Editing an antibody Fv against ribosomal protein L24

The target is ribosomal protein L24 from Agaricomycotina, possibly a single domain of it.

Target sequence: MSSPLSKELRSKHTTRSLPIRKDDEVLIVRGKYKGREGKVTQVYRKKWVIHVERVHVEKSNAATVPVGIHPSNVVITNLKLDSDRRAILERKGSKESAKTEKKESGDVEMVE

Starting Fv, numbered sequentially along each chain: VH: QVQLQQSGTELKKPGASVKISCKATGYNSKFPFIEWIKQRPGHGLEWIGEILMFFDIENYNENFKGKATFTANTSSNTVYMQLSSLTSEDSAVYYCARQAGPGQFVYWGQGTLVTVSA VL: DIVMTQSQKFMSTSVGDRVSVTCKASQNVEEFIAWYQEKPGQSPKTLIYSFNKRHSGVPDRFTGSASGTDFTLTITNVQSEDLAEYFCQQNLDDKATFGGGTKLEIK

The two are predicted to dock like this:
Amino acid sequence: MSSPLSKELRSKHTTRSLPIRKDDEVLIVRGKYKGREGKVTQVYRKKWVIHVERVHVEKSNAATVPVGIHPSNVVITNLKLDSDRRAILERKGSKESAKTEKKESGDVEMVE
Amino acid sequence: QVQLQQSGTELKKPGASVKISCKATGYNSKFPFIEWIKQRPGHGLEWIGEILMFFDIENYNENFKGKATFTANTSSNTVYMQLSSLTSEDSAVYYCARQAGPGQFVYWGQGTLVTVSA
Amino acid sequence: DIVMTQSQKFMSTSVGDRVSVTCKASQNVEEFIAWYQEKPGQSPKTLIYSFNKRHSGVPDRFTGSASGTDFTLTITNVQSEDLAEYFCQQNLDDKATFGGGTKLEIK
């Protein structure tokens, strides 16, 4: 369940898309909520939707509920980074990152 | 204020192409959607498509696929629309506009008149 | 495609009058209707979005309303500066479509 990256992030991480995660920041680029942005609050893989901060509808009882947004309708504008996410980025940037990663690991340990 | 400045009037012959520019100025573009709209005299407004230049995303009205092509120069905050294989039906005023939310074309360029005649 | 129809291409009115510009959608577009004003020699400006919400700076004499797929822009206390062409537009789906326009003339 992946979403495209912004041009800046594609350049920085040498990949076009990533599996979307909670706390990524996104811009909605298609559909009736097009133009809204916010942090991903929930990812529902079985339903193939995400919830985005501040993207809600008001029910007749004045309660607000999150709107389900399909990941293909968003672009990731800022990544939540942790060790798992960095590993994914290294693998997906693999042609050059895999060479660099092996060279860095091998060179550093052998030199040390 | 956000402003959209378009290139000037174009006089073209049938079969030629034209490239119209739209430069966004004012606030650093917090409005990633640049819309293109065609207005022929007596025919109202027709949405051509949109470009999100910082995201390399282009959405075209299928009626304009093959006719219109969007490009951008992000360093100058400028988007372009090229119209190919011009005919008299392409004679129109072309606007760029920024959508601030669903159905809200809030900022409009001044328009570019394209005239196609022998 | 969702067709937006403005059946009146021209309307004539006087300063101080009330006028209604109508627009019909070919299918249900929910609340996703906007109205634009295009004055002679100027670019279009947003008047109304979400069928009845005025854009910032739009006088309250401009109001929008809906009944099913029929949408109305009402101008009360018409002013000479309201000489313009008025367009409805739907944005329910990704492909925006516009009405053909209604030119308002002031006598």

Every structure and every effect on binding described here comes from computation, not from experiment.

1. Would heavy-chain F55L, in CDR-H2, be considered an affinity-maturing change? Result: No, it is predicted to erode affinity relative to the template, the best design so far, which here is the starting Fv. Leucine keeps the position hydrophobic but gives up the flat aromatic ring. Neither design has a reliable pose on the target, so no particular contact can be blamed.

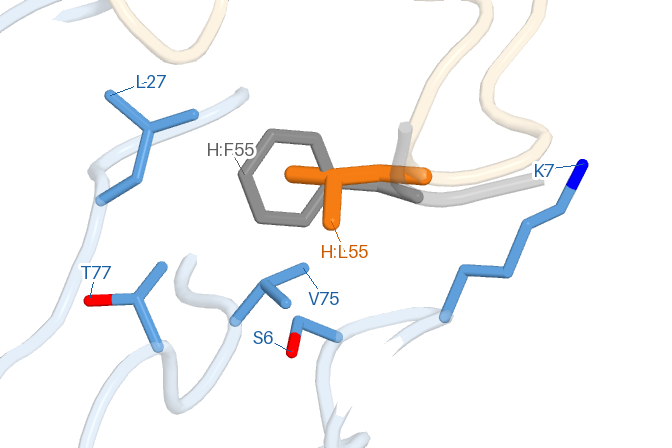
Heavy-chain F55L is shown with the old side chain in gray, the new one in orange and target S6, K7, L27, V75 and T77 in blue. Here and below, any dashes link polar atoms that lie close in one sampled model; some don't hold up in repeat predictions, and the text doesn't count them.

2. Would the light-chain N91T variant bind the target weaker than the template, or stronger? Result: Probably neither; the predictions are roughly equal. One small polar side chain replaces another in CDR-L3, and the placement of the Fv remains uncertain. The edit is not kept.

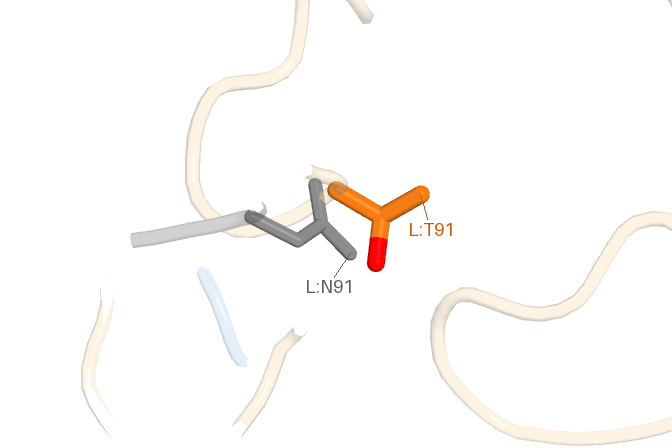
Light-chain N91T is shown, with no target residue near enough to draw.

3. Do heavy-chain F54L and F55H together strengthen or weaken the complex with the target? Result: They weaken it in the model. Two adjacent CDR-H2 phenylalanines give way to a smaller aliphatic residue and a more polar ring. Losing hydrophobic surface may matter, but there is no dependable pose to support that idea.

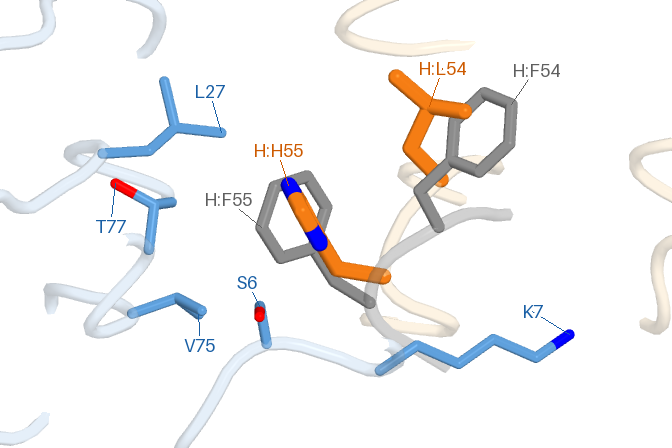
Heavy-chain F54L and F55H are shown with target S6, K7, L27, V75 and T77.

4. Gain, loss or no change from heavy-chain D56Y? Result: A predicted loss. The edit removes a negative charge from CDR-H2 and adds a bulky ring. An acid could well suit a target so rich in lysine and arginine, though both poses are too uncertain to identify a partner for it.

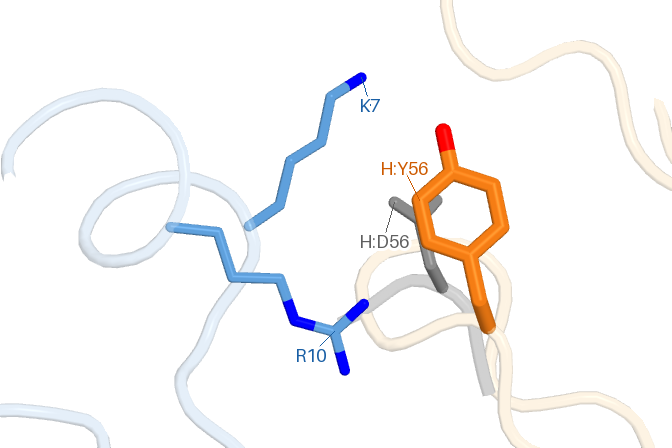
Heavy-chain D56Y is shown with target K7 and R10.

5. Compare the variant carrying heavy-chain F33Q and E50Y with the template: which binds the target more tightly? Result: The template is expected to. A CDR-H1 ring becomes a polar amide while CDR-H2 loses an acid. The Fv still finds no settled position, and the effects of the two edits cannot be separated.

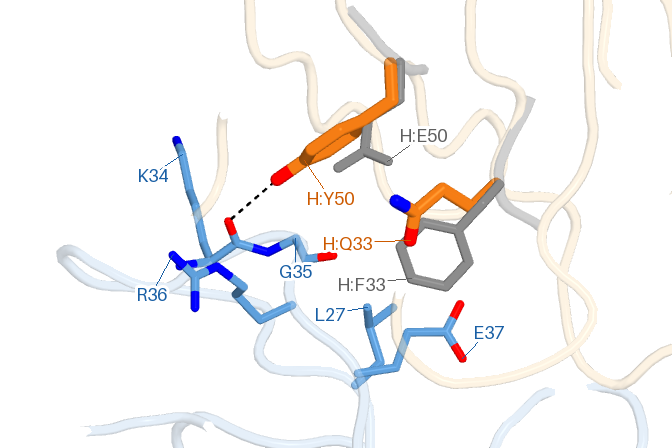
Heavy-chain F33Q and E50Y are shown with target L27, K34, G35, R36 and E37, the old binder overlaid on the new pose.

6. Would heavy-chain F54I count as affinity maturation? Result: No, computed affinity falls. Since this edit comes alone, it suggests that a branched aliphatic side chain is a poor substitute for this CDR-H2 phenylalanine. With no trustworthy pose, the reason stays open.

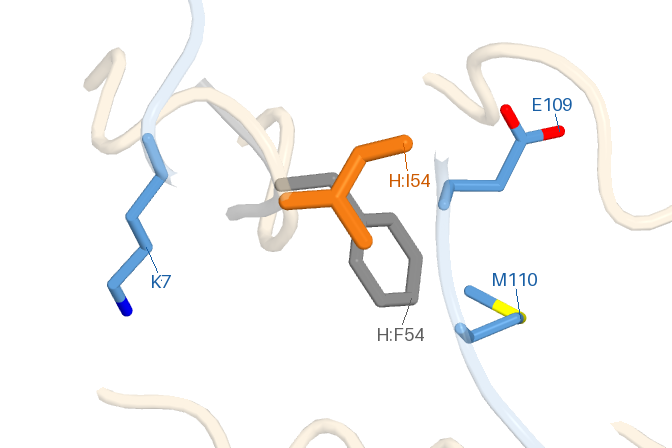
Heavy-chain F54I is shown with target K7, E109 and M110.

7. Would the heavy-chain F33I variant bind weaker than the template, or stronger? Result: Stronger, according to the prediction. The model now settles on a credible pose, in which the new CDR-H1 isoleucine rests against target loop residue K34. Lysine has a long hydrocarbon stem that can pair with a nonpolar side chain, and isoleucine may fit here where the larger ring does not. F33I enters the template.

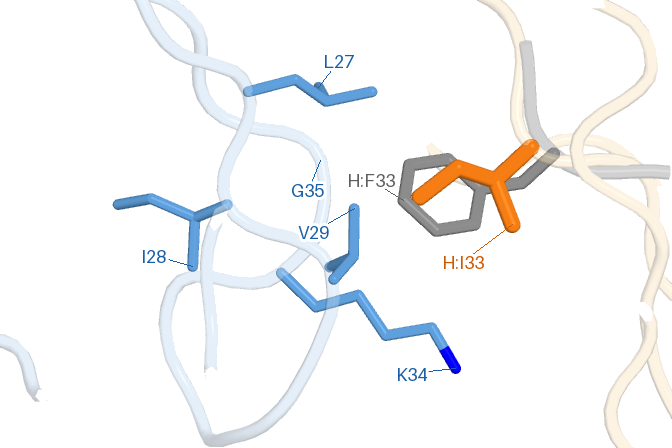
Heavy-chain F33I is shown with target L27, I28, V29, K34 and G35.

8. Do heavy-chain F31I and F54L strengthen or weaken the complex? Result: They weaken the modelled complex greatly, and its pose becomes uncertain again. In the template, heavy-chain F31 in CDR-H1 lies against target strand residue T77, while heavy-chain F54 makes a hydrogen bond to target K7, backbone to backbone. Leucine could in principle make that bond too, so the rings may help seat their loops. Either edit, or both, could be responsible.

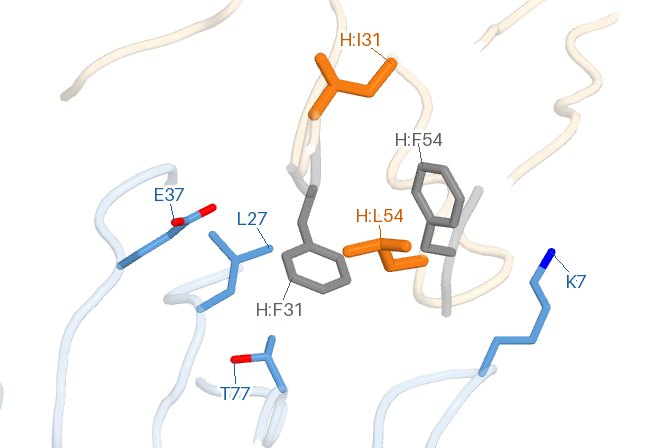
Heavy-chain F31I and F54L are shown with target K7, L27, E37 and T77.

9. Gain, loss or no change from heavy-chain F55L with D56R? Result: A large predicted loss, leaving no reliable pose. In the template, heavy-chain F55 nestles against target L5, S6 and V75, and its backbone hydrogen-bonds to target R10. Heavy-chain D56 lies against target K7 and forms salt bridges with both K7 and R10, on the target's helix. Arginine would bring a positive charge to those two positive residues, and leucine offers less packing surface. Both are plausible costs, in keeping with steps 1 and 4.

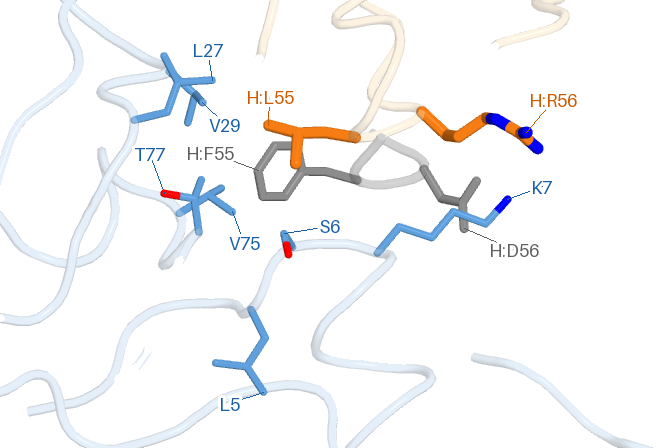
Heavy-chain F55L and D56R are shown with target L5, S6, K7, L27, V29, V75 and T77.

10. Compare the variant carrying heavy-chain F31S and light-chain F32W with the template: which binds more tightly? Result: The template, by prediction. Serine at heavy-chain 31 keeps no lasting hold on the target, whereas phenylalanine reaches target T77. In CDR-L1, tryptophan leans on target K32 just as phenylalanine does. The contacts point to the serine as the likelier cost, although the edits are not tested apart.

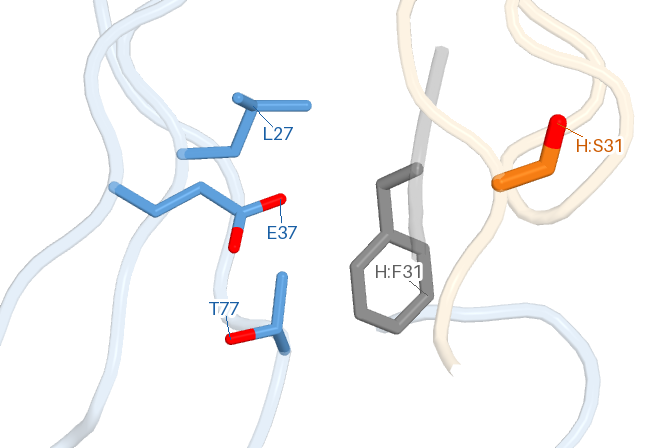
Heavy-chain F31S is shown with target L27, E37 and T77.

11. Would heavy-chain Q99L be considered an affinity-maturing change? Result: Yes, it is predicted to mature affinity. This CDR-H3 position presses against target K34 both before and after, so a new partner does not explain the gain. Leucine may simply match the lysine's hydrocarbon stem better, without burying a polar amide. Q99L joins F33I in the template.

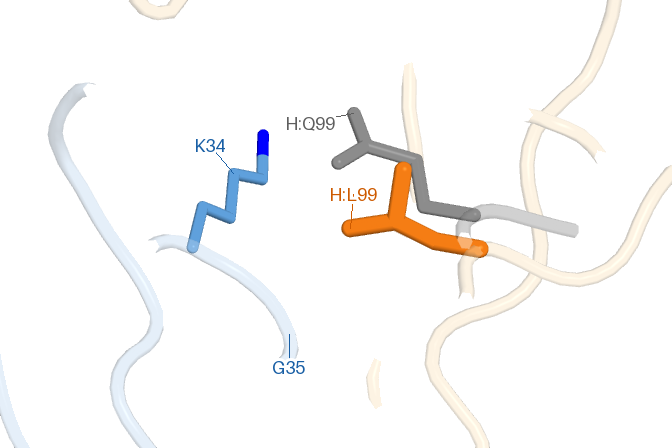
Heavy-chain Q99L is shown with target K34 and G35.

12. Would the variant with heavy-chain F54S and F55P bind weaker than the template, or stronger? Result: Much weaker, the model indicates. Position 54 trades its backbone bond with target K7 for a hydrogen bond to target E8. Proline at 55 only grazes target K7, where phenylalanine covers target L5, S6 and V75. The salt bridge from heavy-chain D56 to target R10 also disappears, as does the packing of light-chain L92 on target K32. Removing both rings and constraining the backbone with proline probably disturbs how the whole Fv sits.

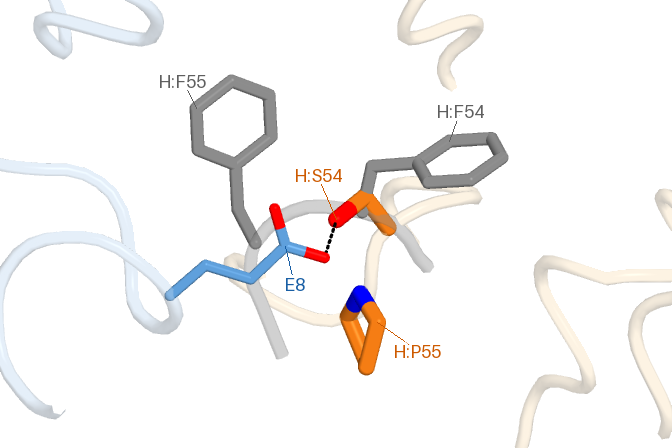
Heavy-chain F54S and F55P are shown with target E8, the old binder overlaid on the new pose.

13. Do heavy-chain F31T and light-chain L92D strengthen or weaken the complex? Result: They weaken it sharply in the prediction. Threonine gives up the phenylalanine's contacts with target S6 and T77. In CDR-L3, the new aspartate forms a salt bridge with target K32 in place of leucine's packing, and nearby light-chain D94 stops packing against target R30. The added charge pair apparently cannot make up for the lost packing, though the share of each edit is unknown.

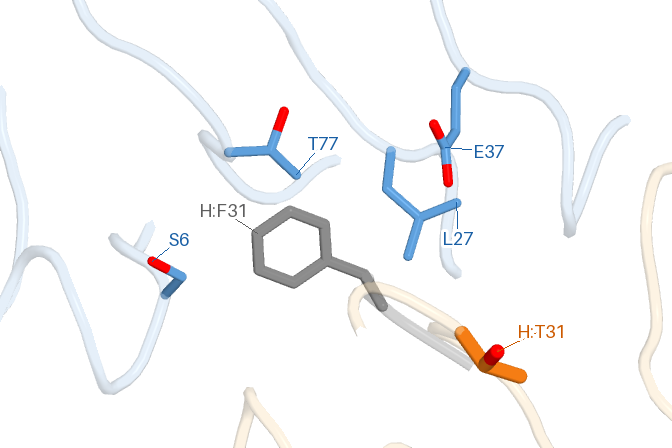
Heavy-chain F31T is shown with target S6, L27, E37 and T77.

14. Gain, loss or no change from heavy-chain F31I with G103D? Result: A computed loss. Isoleucine does not maintain the ring's contacts with target S6 and T77, so being hydrophobic seems insufficient at position 31. In CDR-H3, glycine 103 shares a backbone hydrogen bond with target K34, whereas aspartate makes no persistent contact. Glycine may allow a close approach or a loop shape that aspartate hinders. Either lost contact could contribute.

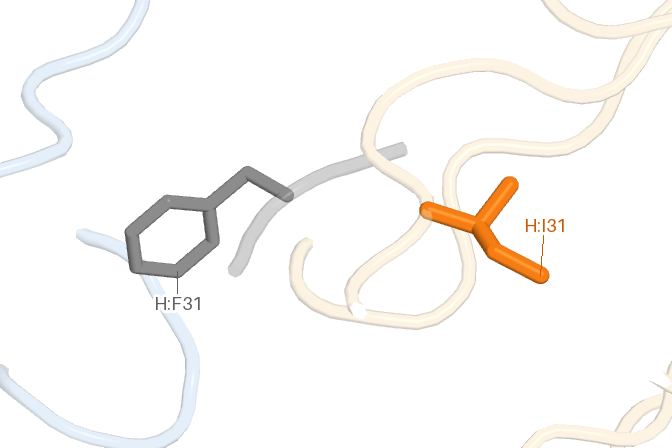
Heavy-chain F31I is shown with the old binder overlaid on the new pose and no target residue near enough to draw.

15. Compare the variant carrying heavy-chain P102E and light-chain N91T with the template: which binds more tightly? Result: The variant is predicted to. The edited side chains explain little: the CDR-H3 proline brushes target K32, K34 and R36, the glutamate brushes only R36, and light-chain 91 skims target K32 either way. However, neighboring heavy-chain G101 gains a backbone hydrogen bond to target R36. Replacing proline might free the loop to make it, and an acid suits these basic surroundings. N91T made no clear difference in step 2, but that design lacked a settled pose, so the credit stays with the pair. Both edits enter the template.

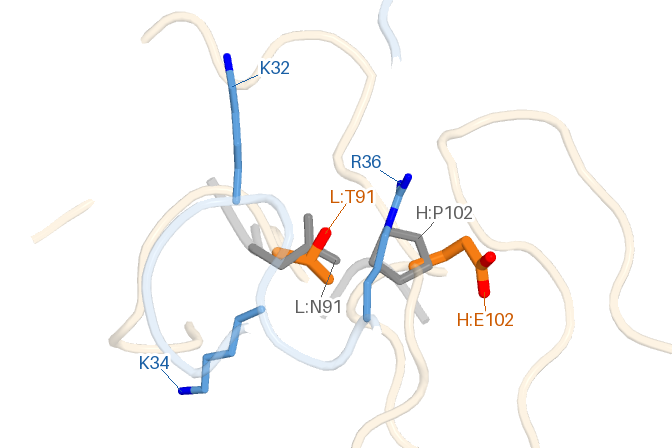
Heavy-chain P102E and light-chain N91T are shown with target K32, K34 and R36.

16. Would heavy-chain I33V with light-chain F32I count as affinity maturation? Result: No, the pair is expected to erode affinity. In this template, heavy-chain I33 sits against target strand residue L27, which the shorter valine scarcely reaches. Light-chain F32 contacts target K32 and Y33, while isoleucine retains only K32. Heavy-chain F55 gains a backbone hydrogen bond to target R10, but that seems too little to offset thinner packing in two places.

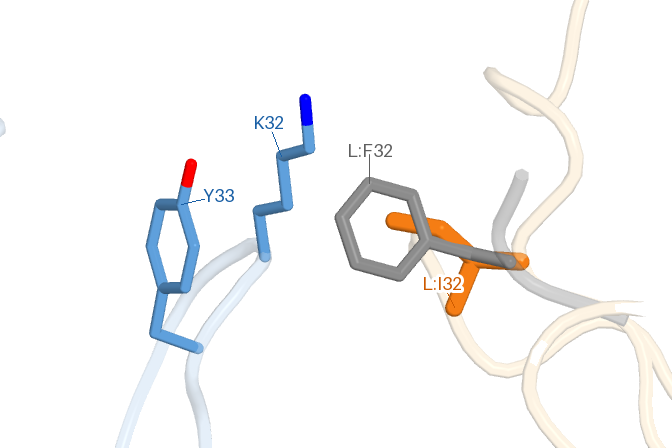
Light-chain F32I is shown with target K32 and Y33.

The best design overall is the template from step 15, carrying heavy-chain F33I, Q99L and P102E and light-chain N91T. It has a confidently modelled interface and is predicted to bind far better than the starting Fv.

Final Fv: VH: QVQLQQSGTELKKPGASVKISCKATGYNSKFPIIEWIKQRPGHGLEWIGEILMFFDIENYNENFKGKATFTANTSSNTVYMQLSSLTSEDSAVYYCARLAGEGQFVYWGQGTLVTVSA VL: DIVMTQSQKFMSTSVGDRVSVTCKASQNVEEFIAWYQEKPGQSPKTLIYSFNKRHSGVPDRFTGSASGTDFTLTITNVQSEDLAEYFCQQTLDDKATFGGGTKLEIK

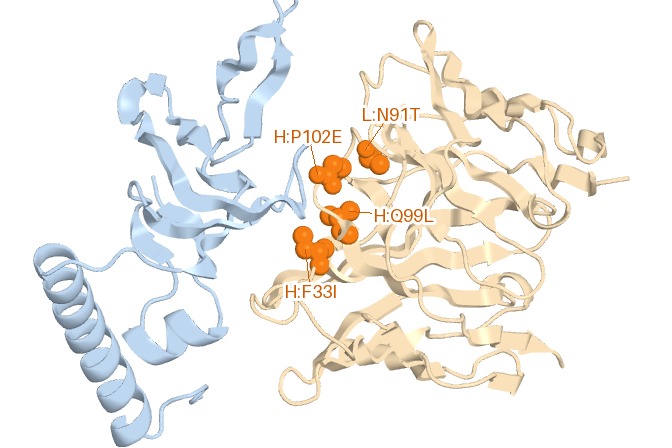
The whole final complex is shown with the target in pale blue, the binder in pale orange and the side chains that differ from the start as orange spheres.

What does this target want from a binder? The predictions favor nonpolar packing combined with well-placed acids. On one side, they favor phenylalanine at heavy-chain 31, against target S6 and T77, and at heavy-chain 55, against target L5, S6, V75 and I76. Heavy-chain 54 also seems best left as phenylalanine, although its visible link to target K7 is through the backbone. Heavy-chain D56 supplies the acid for target K7 and R10.

Along the target's stretch from L27 to R36, the models favor aliphatic residues in the heavy chain: I33 on target L27, L52 on target V29, and L99 on target K34 and G35. Heavy-chain E50 forms a salt bridge with target K34, and the backbone of heavy-chain G101 bonds to target R36 in the design with heavy-chain E102 and light-chain T91. Light-chain E30, F32 and L92 gather around target K32, offering a charge partner, a ring that also reaches target Y33, and a nonpolar surface. Light-chain D94 meets target R30 and hydrogen-bonds to the backbone of target G31. Heavy-chain L52 and light-chain E30 and D94 are never varied, so their roles rest on modelled contacts alone.

The predictions argue against replacing the heavy-chain rings at 31, 54 and 55 with smaller residues, or removing or reversing the charge at heavy-chain 56. On evidence from paired edits, they also discourage trimming heavy-chain I33 or light-chain F32, and putting aspartate in place of heavy-chain G103 or light-chain L92. Even on this basic surface, an extra acid is not favored in designs that give up packing or a backbone bond.